Heavy- and light-chain mutations against the loop face of a Vibrio OmpA family protein

The target is an OmpA family protein from Vibrio, possibly a single domain of it: MKKYLLSMMFIAMPAIGALEKSGTTQVDSVLSYSVFGSGDLTFNIKDRLGKCEGGFWFNKNDPGYEANISTLLSAFHANAKVNVQGHSEQRWAGSHSNYCHLYLIRLVK
The starting binder is an antibody Fv, a heavy and a light variable domain: VH: QVQLQQSGDDLVKPGASVKLSCKASGYTFTDSYMDWIKQRPGQGLEWIGRIDAYNGITYYNEIFKGKATLTVDISSSTAYIQLSSLSSEDSAVYFCARTPKGPDLEIYWGQGTSVTVSS VL: DIQMTQSPASLSASVGETVTITCRTSGDINKVLAWYQQKQGKSPQLLVYNADKLADGVPSRFSGSGSVTQYTLKISSLQPEDFGNYYCQHLYLVPFTFGGGTKVEIK

Structure prediction before any mutation:
């Protein structure tokens, strides 16, 4: 239905906000919620970003949810170097610390 | 001026359901979370959960899953909590609290609604 | 869940005294902590947010401090209107739990 798609467009409209980018760092901790929100998952990095001091969040509403979990856990267990980017204006409802909405996580050597 | 006006006190029977309201004014309703807190007589405070007034996404404390259901009506700037399968453990004052999304975390509480479950 | 241990559970003090209430957390909450005052029969009122930020309209005799897992609310020069219950709450990671409360009574 055209009206339903327009409603979805208004609801799903991406936030226009700053994209915060880390340098090369490592994943410091990972927190996975089984039932809060939509399977919300957070993590932080050792070299924290000023506008993402709490870390990064994502959940099942993100199309890359499963792939990002696999990438994140691989980085965490291997103590691998990563680059991380997130949107600082898309705050996480599960914290009043500054969590950025995960845009990407890149494994680097 | 932020104001949260909660619905009147209720006396209900065991096994029933009740729906409490929290009408907001003095701020943009969709720019904040609405949190719900329980306080049993002479007891401390328990966080029930929150709802994002913009998109209706909810976060529940695990101990209230299946007991509490949070909703919003954006057109009336009103948040609701429904409590189901009431028992004596549910007798308490229920508060709504408006929690800003931004760094200036000026939280405002409603006056509370007393729910008494008695046979 | 992050547990909040608040102490003391109660205290008695005279008008003009300085009192201190402590909240310890089971994990680092990065200063994302609020303090509330609740007078009998009333709703809680925000005093301090983010550990050390005074809320609008709150008298300057209230102050907060702390970091990591230990936080303190200080009431300098206690006034008759300050007696009641005080609660800490973390807002760092859901669920947002409260401390057990501190009852402040006038001698």
């Amino acid at each position: 239905m055209k009206k339903y798609l327009l409603s979805m467009m208004f609801i799903a409209m991406p936030a226009i906000g700053a994209l915060e980018k880390s340098g090369t760092t490592q994943v410091d901790s990972v927190l996975s919620y089984s039932v809060f929100g939509s399977g919300d998952l957070t993590f932080n990095i050792k070299d924290r970003l000023g506008k993402c001091e709490g870390g990064f969040w994502f959940n099942k509403n993100d199309p890359g949810y499963e792939a990002n979990i696999s990438t994140l856990l691989s980085a965490f267990h291997a103590n691998a170097k990563v680059n991380v980017q997130g949107h600082s204006e898309q705050r996480w409802a599960g914290s009043h610390s500054n969590y950025c909405h995960l845009y990407l996580i890149r494994l680097v050597k | 001026q932020v104001q949260l006006q909660q619905s009147g006190d209720d006396l209900v029977k065991p096994g029933a359901s009740v729906k409490l309201s929290c009408k907001a004014s003095g701020y943009t309703f969709t720019d904040s979370y609405m949190d719900w807190i329980k306080q049993r007589p002479g007891q401390g405070l328990e966080w029930i959960g929150r709802i994002d007034a913009y998109n209706g996404i909810t976060y529940y404390n695990e101990i209230f899953k299946g007991k509490a259901t949070l909703t919003v009506d954006i057109s009336s700037s009103t948040a609701y909590i429904q409590l189901s399968s009431l028992s004596s453990e549910d007798s308490a004052v229920y508060f709504c609290a408006r929690t800003p999304k931004g760094p200036d975390l000026e939280i405002y509480w409603g006056q509370g609604t007393s729910v008494t479950v008695s046979s | 869940d992050i547990q909040m241990t608040q102490s003391p559970a109660s205290l008695s003090a005279s008008v003009g005294e300085t009192v201190t209430i402590t909240c310890r957390t089971s994990g680092d909450i990065n200063k994302v902590l609020a303090w509330y005052q609740q007078k009998q029969g009333k709703s809680p009122q925000l005093l301090v947010y983010n550990a050390d930020k005074l809320a609008d309209g709150v008298p300057s005799r209230f102050s907060g401090s702390g970091s990591v897992t230990q936080y303190t609310l200080k009431i300098s020069s206690l006034q008759p209107e300050d007696f009641g219950n005080y609660y800490c709450q973390h807002l760092y990671l859901v669920p947002f739990t409260f401390g057990g409360g501190t009852k402040v009574e006038i001698k």

Residues are numbered sequentially along each chain as shown, so antibody numbers don't follow a standard scheme. Structures and outcomes alike are computed, not measured: each change in binding is a structure prediction model's own judgement of that variant's interface, and whether any of these designs really binds is unknown.

The site is made mostly of loops. One stretch runs from target Tyr33 to Asp40 and includes Phe36, Gly37 and Ser38; another runs from Arg91 to Asn98, with Ala93 and His96 near its middle. Asn59 and Asn61 lie close by. It is a mixed surface, with aromatic rings, small residues, exposed backbone, and polar or charged groups side by side.

In the starting model, heavy Arg50 hydrogen-bonds to His96 and to the backbone of Ala93, while heavy Tyr59 lies against Phe36, Gly37 and Ala93 and hydrogen-bonds to Asp40. Heavy Tyr33 and Leu105 also contact His96. From the light chain, Leu91, Tyr92, Val94 and Phe96, all in CDR-L3, line the Tyr33 to Ser97 side. Each variant below is built on the template, meaning the best-ranked design at that point.

The first variant carries light Y92T, in CDR-L3. If I had to sum up its predicted binding in a word, it'd be worse. In the template, Tyr92 rests against target Ser97 and its backbone hydrogen-bonds to Ser95. Thr92 keeps the backbone bond but loses the Ser97 contact. The likely cost is the broad aromatic surface, which a small Thr can't replace. The template stays as it is.

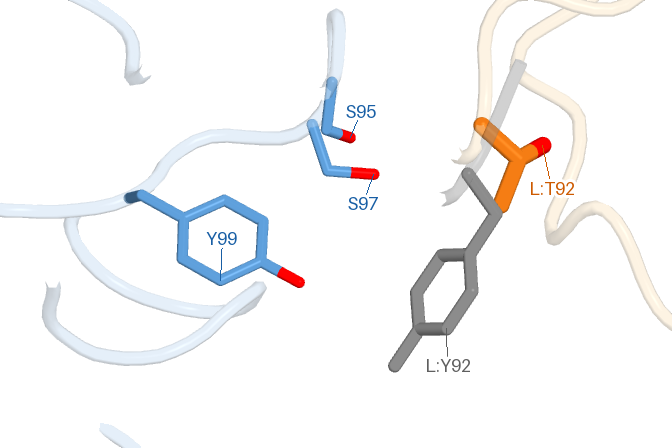
Light Y92T, with target Ser95, Ser97 and Tyr99; the old side chain is gray, the new one orange and the target residues blue. Here and below, any dashes link polar atoms that lie close in one sampled model; only those that persist from model to model count as bonds in the text.

The next variant changes the same loop twice, with light L91Y/P95E. The binder bearing both mutations is predicted to engage the target far less tightly than the template does. Leu91 had paired backbone to backbone with target His96 and packed against it, while Pro95 only grazed Phe36. The model can't place either new residue with confidence, so there are no new contacts to interpret. A larger ring and a new negative charge may both disturb this loop, but the pair can't be separated. The template is unchanged.

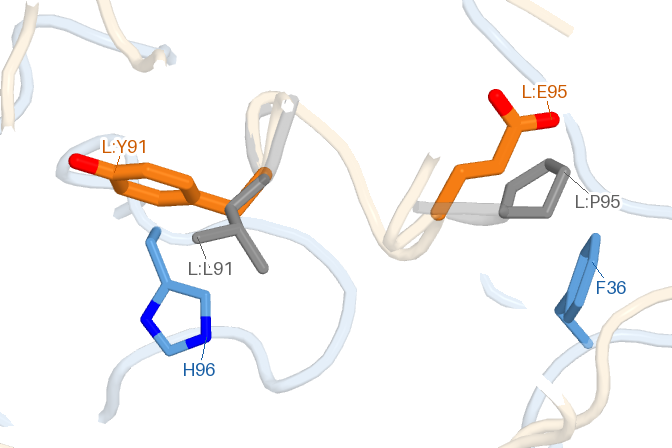
Light L91Y/P95E laid onto the earlier design's pose, with target Phe36 and His96.

Consider heavy T99I, in CDR-H3. Relative to the template, the predicted affinity of this binder is neither raised nor lowered. Thr99 makes only slight contact with target His96, and Ile99 does the same. Swapping one small branched side chain for a slightly larger, greasier one apparently doesn't give it a firmer hold on the histidine. The mutation isn't carried forward.

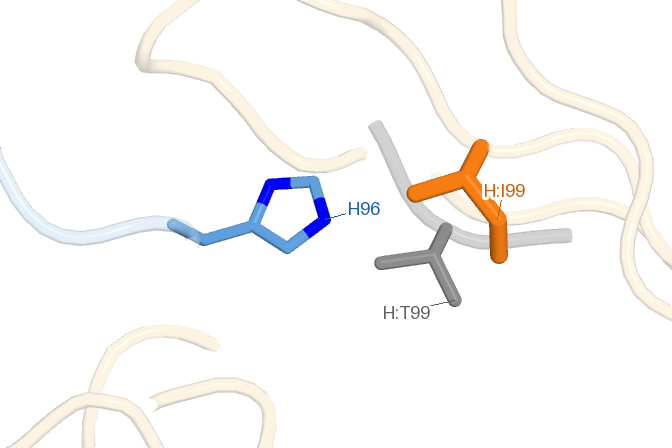
Heavy T99I beside target His96.

The following variant pairs heavy S32A, in CDR-H1, with light Y92F. According to the structural model, the pair decreases binding to the target. Heavy residue 32 has no steady target contact before or after. Phe92 keeps the backbone bond to target Ser95 but not the packing on Ser97. Around them, heavy Tyr33, Arg50 and Leu105 all lose their packing on His96, although Tyr33 gains hydrogen bonds to the backbone of Arg91 and Ala93. Losing the tyrosine hydroxyl may matter, but heavy S32A came along with it, so the cause stays open. The template stands.

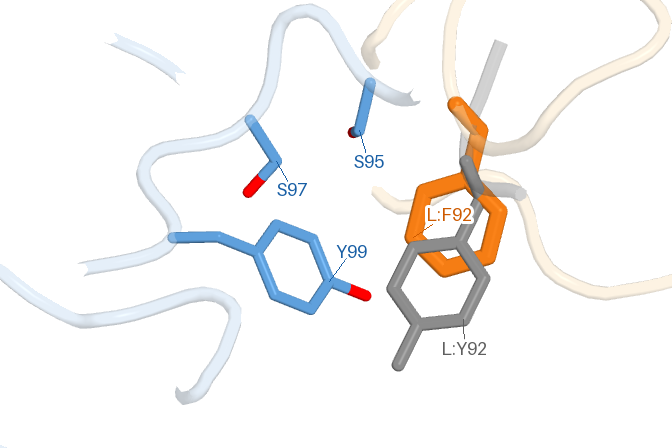
Light Y92F, with target Ser95, Ser97 and Tyr99.

Next comes heavy P100Y/light Y92W, one mutation in each chain's third loop. If I had to sum up the predicted effect in a word, it'd be neutral. Trp92 keeps both of Tyr92's contacts, the backbone bond to target Ser95 and the packing on Ser97, as might be expected of another large aromatic. Heavy Pro100 had only brushed His96, and Tyr100 finds no steady contact. Heavy Tyr33 and Leu105 lose their packing on His96, and Lys101 loses its backbone bond to Arg91, while light Phe96 gains a contact with His96. Neither mutation is kept.

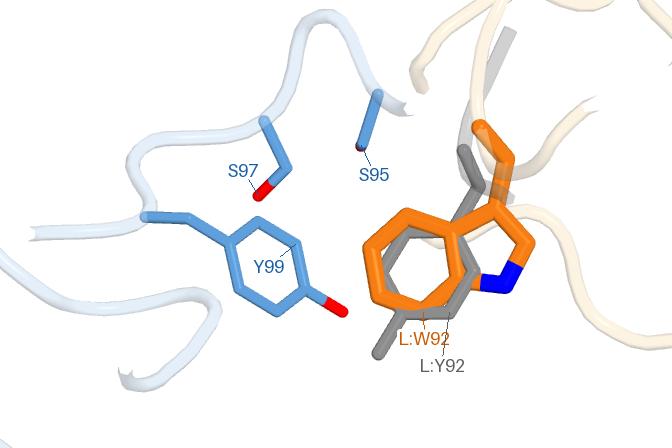
Light Y92W, with target Ser95, Ser97 and Tyr99.

Heavy P100T/G102S changes two CDR-H3 positions at once. The binder bearing both is predicted to engage the target more tightly than the template does. The new side chains do little directly: Thr100 touches target His96 as lightly as Pro100 did, and Ser102 just reaches Arg91. The clearer gains are next door, where heavy Pro103 now packs on Arg91 and heavy Ile57 on Ser38, while light Tyr92 loses its packing on Ser97. The contacts don't show which mutation helps. Both join the template.

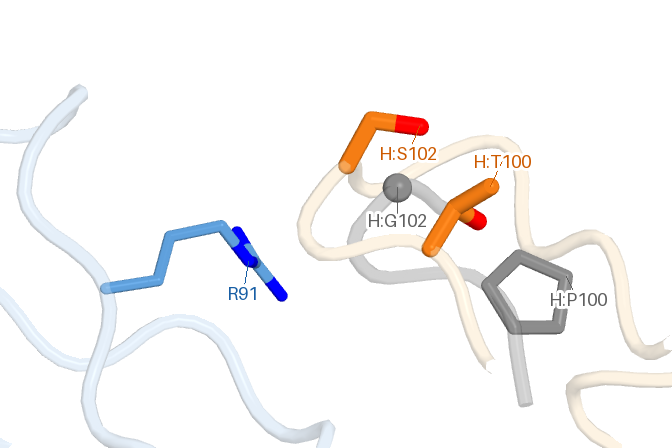
Heavy P100T/G102S near target Arg91.

Consider light L91H/Y92N. Relative to the template, the predicted affinity of this binder for the target is lowered. On paper both positions hold on: His91 keeps the backbone pairing and packing with target His96, and Asn92 keeps its backbone bond to Ser95. What fades is nearby, as heavy Arg50 no longer packs on His96 and heavy Ile57 no longer packs on Ser38. Trading a greasy side chain and an aromatic one for more polar groups may weaken the loop's fit, though the two effects can't be told apart. The template stays put.

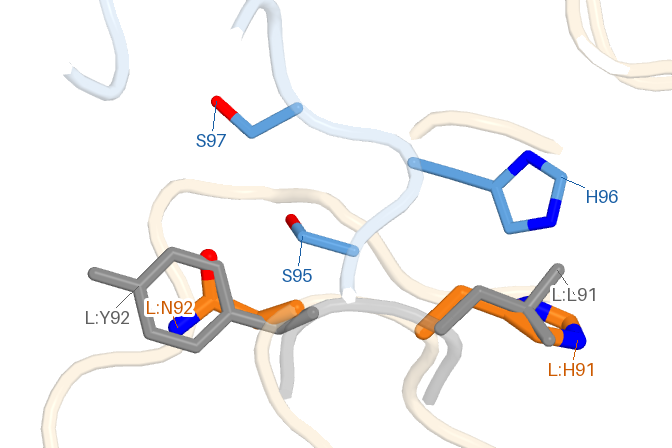
Light L91H/Y92N, with target Ser95, His96 and Ser97.

Heavy A53P/T99Y joins a CDR-H2 mutation to one in CDR-H3. According to the structural model, the pair increases binding to the target. Residue 53 has no steady target contact either way. At position 99, Thr made only slight contact with target His96, whereas Tyr packs on it, and heavy Leu105 gives up its own contact there. An aromatic ring offers the histidine a wider surface than Thr or Ile can, which may be the reason, but any share owed to Pro53 is unknown. Both mutations are carried forward.

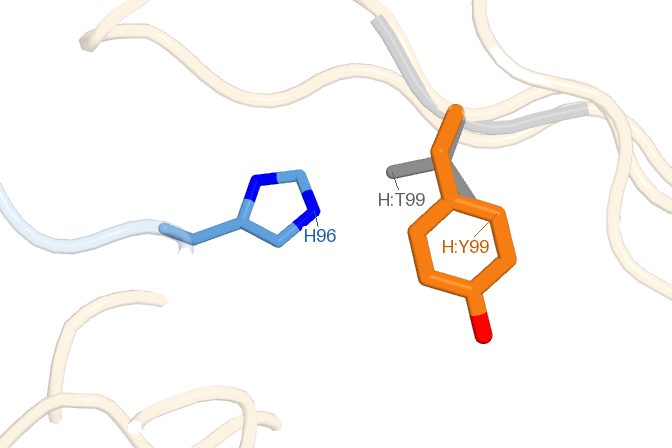
Heavy T99Y beside target His96.

Now heavy Y59S/light Y92H. If I had to sum up the prediction in a word, it'd be worse, and by a wide margin. Heavy Tyr59 spans target Phe36, Gly37, Asp40 and Ala93 and hydrogen-bonds to Asp40; Ser59 keeps only the Phe36 contact. Light His92 retains the backbone bond to Ser95. The lost reach of the tyrosine is the most visible damage, and a side chain as short as Ser can hardly cover the same ground. Still, the two mutations were made together. The template is kept.

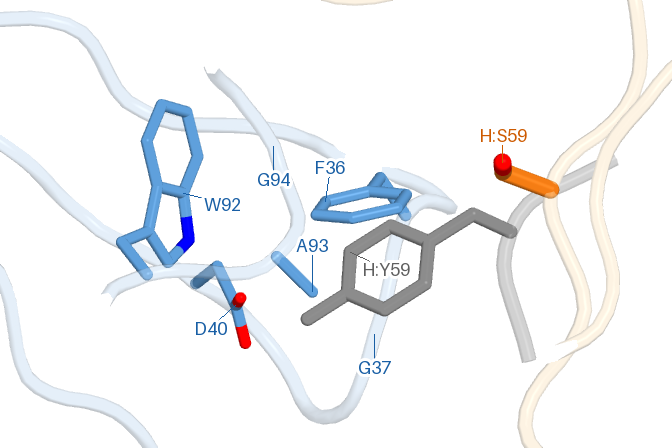
Heavy Y59S, with target Phe36, Gly37, Asp40, Trp92, Ala93 and Gly94.

Light L91N is made alone. The binder bearing it is predicted to engage the target less tightly than the template does. Asn91 keeps the backbone pairing with target His96 and still packs on it, and light Tyr92 even regains its contact with Ser97. The contact list therefore doesn't account for the drop; a polar amide replacing a greasy side chain is a plausible cause. Leu91 stays in the template.

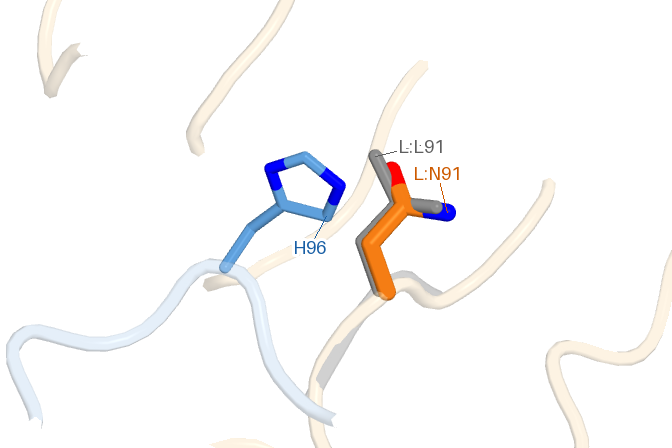
Light L91N beside target His96.

Consider light L93Y/V94K. Relative to the template, the predicted affinity of this binder is lowered by a large amount. Leu93 packs on target Leu31 and Trp92; Val94 packs on Tyr33, Phe36 and Gly94 and pairs with Gly94 backbone to backbone. Neither replacement is placed with confidence. A long, charged Lys seems a poor match for this largely nonpolar pocket, though Tyr93 may share the blame. The template is unchanged.

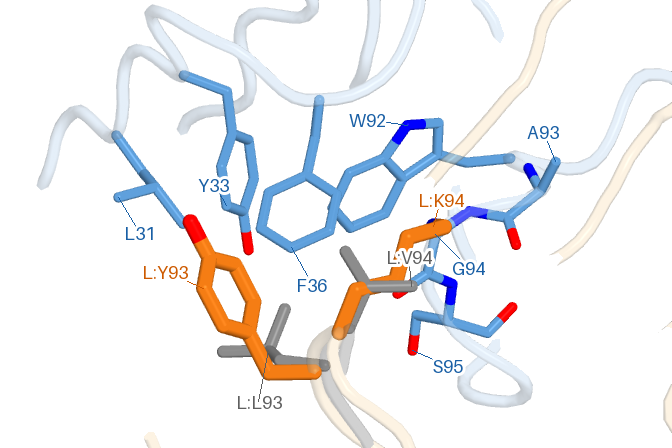
Light L93Y/V94K laid onto the earlier design's pose, with target Leu31, Tyr33, Phe36, Trp92, Ala93, Gly94 and Ser95.

Heavy R50L is a single mutation in CDR-H2. According to the structural model, it decreases binding to the target. The Arg50 side chain hydrogen-bonds to target His96 and to the backbone of Ala93, and packs on both residues. Leu50 only skims Ala93. A nonpolar side chain can't make those hydrogen bonds, which probably explains the loss. Arg50 remains.

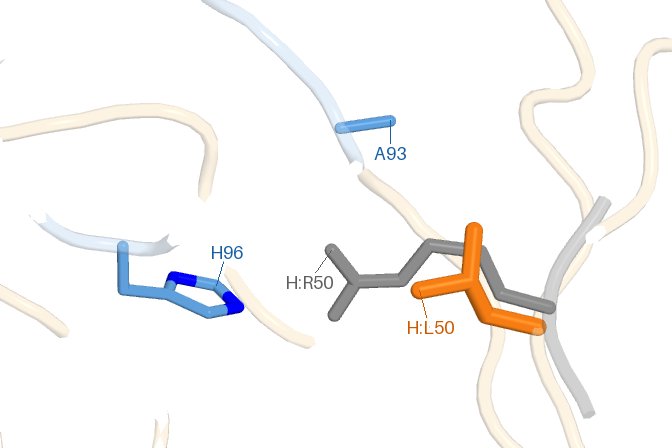
Heavy R50L, with target Ala93 and His96.

Heavy P103G/light L93E trims one chain and charges the other. If I had to sum up the expected binding in a word, it'd be worse. Heavy Pro103 packs on target Arg91, and Gly103 only grazes it. Light Leu93 packs on Leu31 and Trp92, while Glu93 touches Leu31, Tyr33, Gly94 and Ser95 lightly. Both positions give up nonpolar surface, a likely cost, but the pair doesn't say which matters more. Neither mutation is kept.

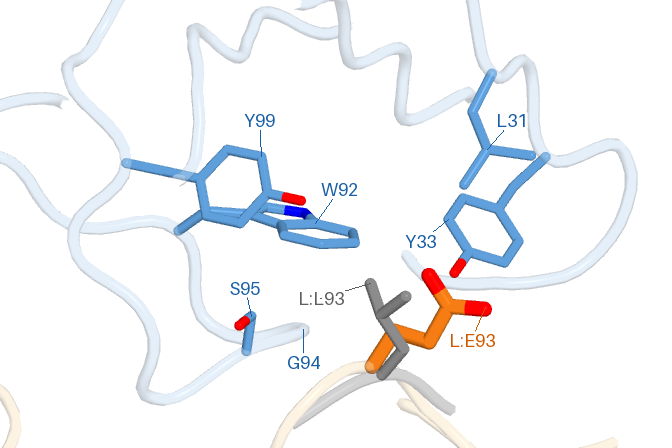
Light L93E, with target Leu31, Tyr33, Trp92, Gly94, Ser95 and Tyr99.

Light F96Y adds a single hydroxyl. The binder bearing it is predicted to engage the target less tightly than the template does. Phe96 packs on target Gly94 and Ser95. Tyr96 keeps that packing, adds His96, and gains hydrogen bonds to the backbone of Ala93, Gly94 and Ser95. By contacts alone it should do well, so they don't explain the result. Phe96 stays.

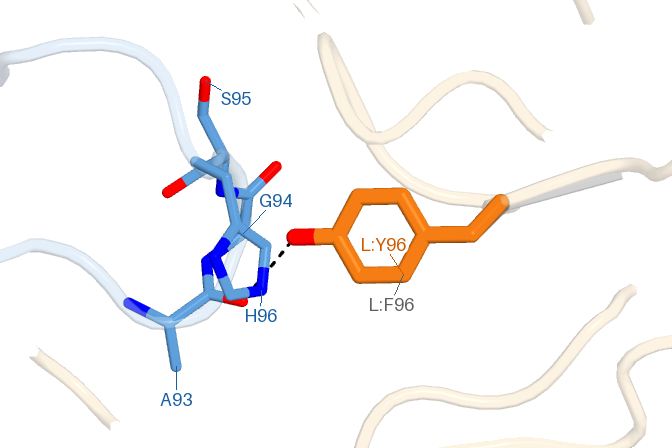
Light F96Y, with target Ala93, Gly94, Ser95 and His96.

Consider heavy I57D, alone in CDR-H2. Relative to the template, the predicted affinity of this binder for the target is raised. Ile57 packs on target Gly37. Asp57 keeps that contact and adds hydrogen bonds to Ser38, Asn59 and Asn61. Heavy Tyr59 also gains packing on Gly94, while light Leu93 loses its contact with Leu31. A polar side chain suits these polar neighbors, and that seems to outweigh the like charge of nearby Asp40. The mutation joins the template.

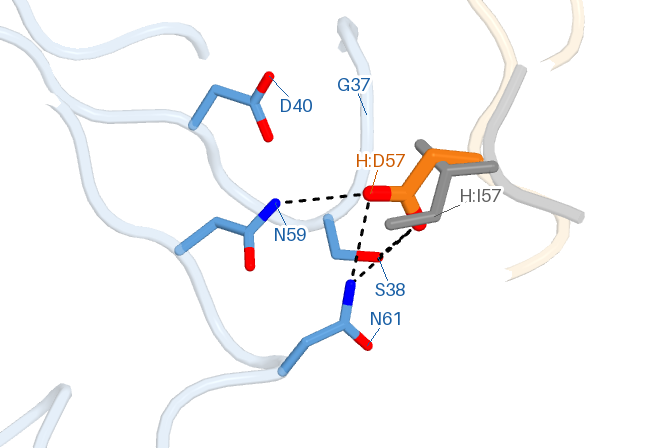
Heavy I57D, with target Gly37, Ser38, Asp40, Asn59 and Asn61.

The best design overall carries heavy P100T/G102S, A53P/T99Y and I57D on an unchanged light chain, and is predicted to bind far better than the start: VH: QVQLQQSGDDLVKPGASVKLSCKASGYTFTDSYMDWIKQRPGQGLEWIGRIDPYNGDTYYNEIFKGKATLTVDISSSTAYIQLSSLSSEDSAVYFCARYTKSPDLEIYWGQGTSVTVSS VL: DIQMTQSPASLSASVGETVTITCRTSGDINKVLAWYQQKQGKSPQLLVYNADKLADGVPSRFSGSGSVTQYTLKISSLQPEDFGNYYCQHLYLVPFTFGGGTKVEIK

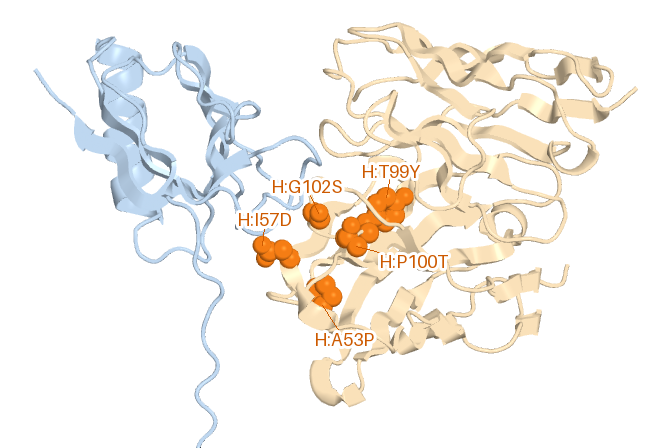
The whole final complex, with the target pale blue, the binder pale orange, and the side chains that differ from the start as orange spheres.

What this target wants from a binder, as far as the predictions favor anything, is polar reach from CDR-H2 and a mostly nonpolar CDR-L3. At heavy 50, they favor an Arg that can hydrogen-bond to His96 and the Ala93 backbone; Leu loses that. At heavy 57, Asp suits Ser38, Asn59 and Asn61, and Asp40 is the neighbor to watch when adding negative charge. Heavy 59 looks best left as Tyr, since Ser gives up most of its contacts, though that test included a light-chain mutation.

Against His96, heavy 99 seems to want an aromatic ring: Ile changes nothing, while Tyr comes with a gain shared with Pro53. Heavy Thr100 and Ser102 are favored only as a pair, and heavy Pro103 is worth keeping for its contact with Arg91.

In the light chain, keep Leu91, where Asn alone is predicted to weaken binding and His and Tyr fare no better in pairs. Keep a large aromatic at 92: Tyr is the safe choice, Trp appears tolerated, and Thr is worse by itself. Positions 93 and 94 look best nonpolar, with charge avoided, though each was tested only in combination. Keep Phe at 96, and take its lesson broadly: extra hydrogen bonds in a model don't guarantee a better predicted binder.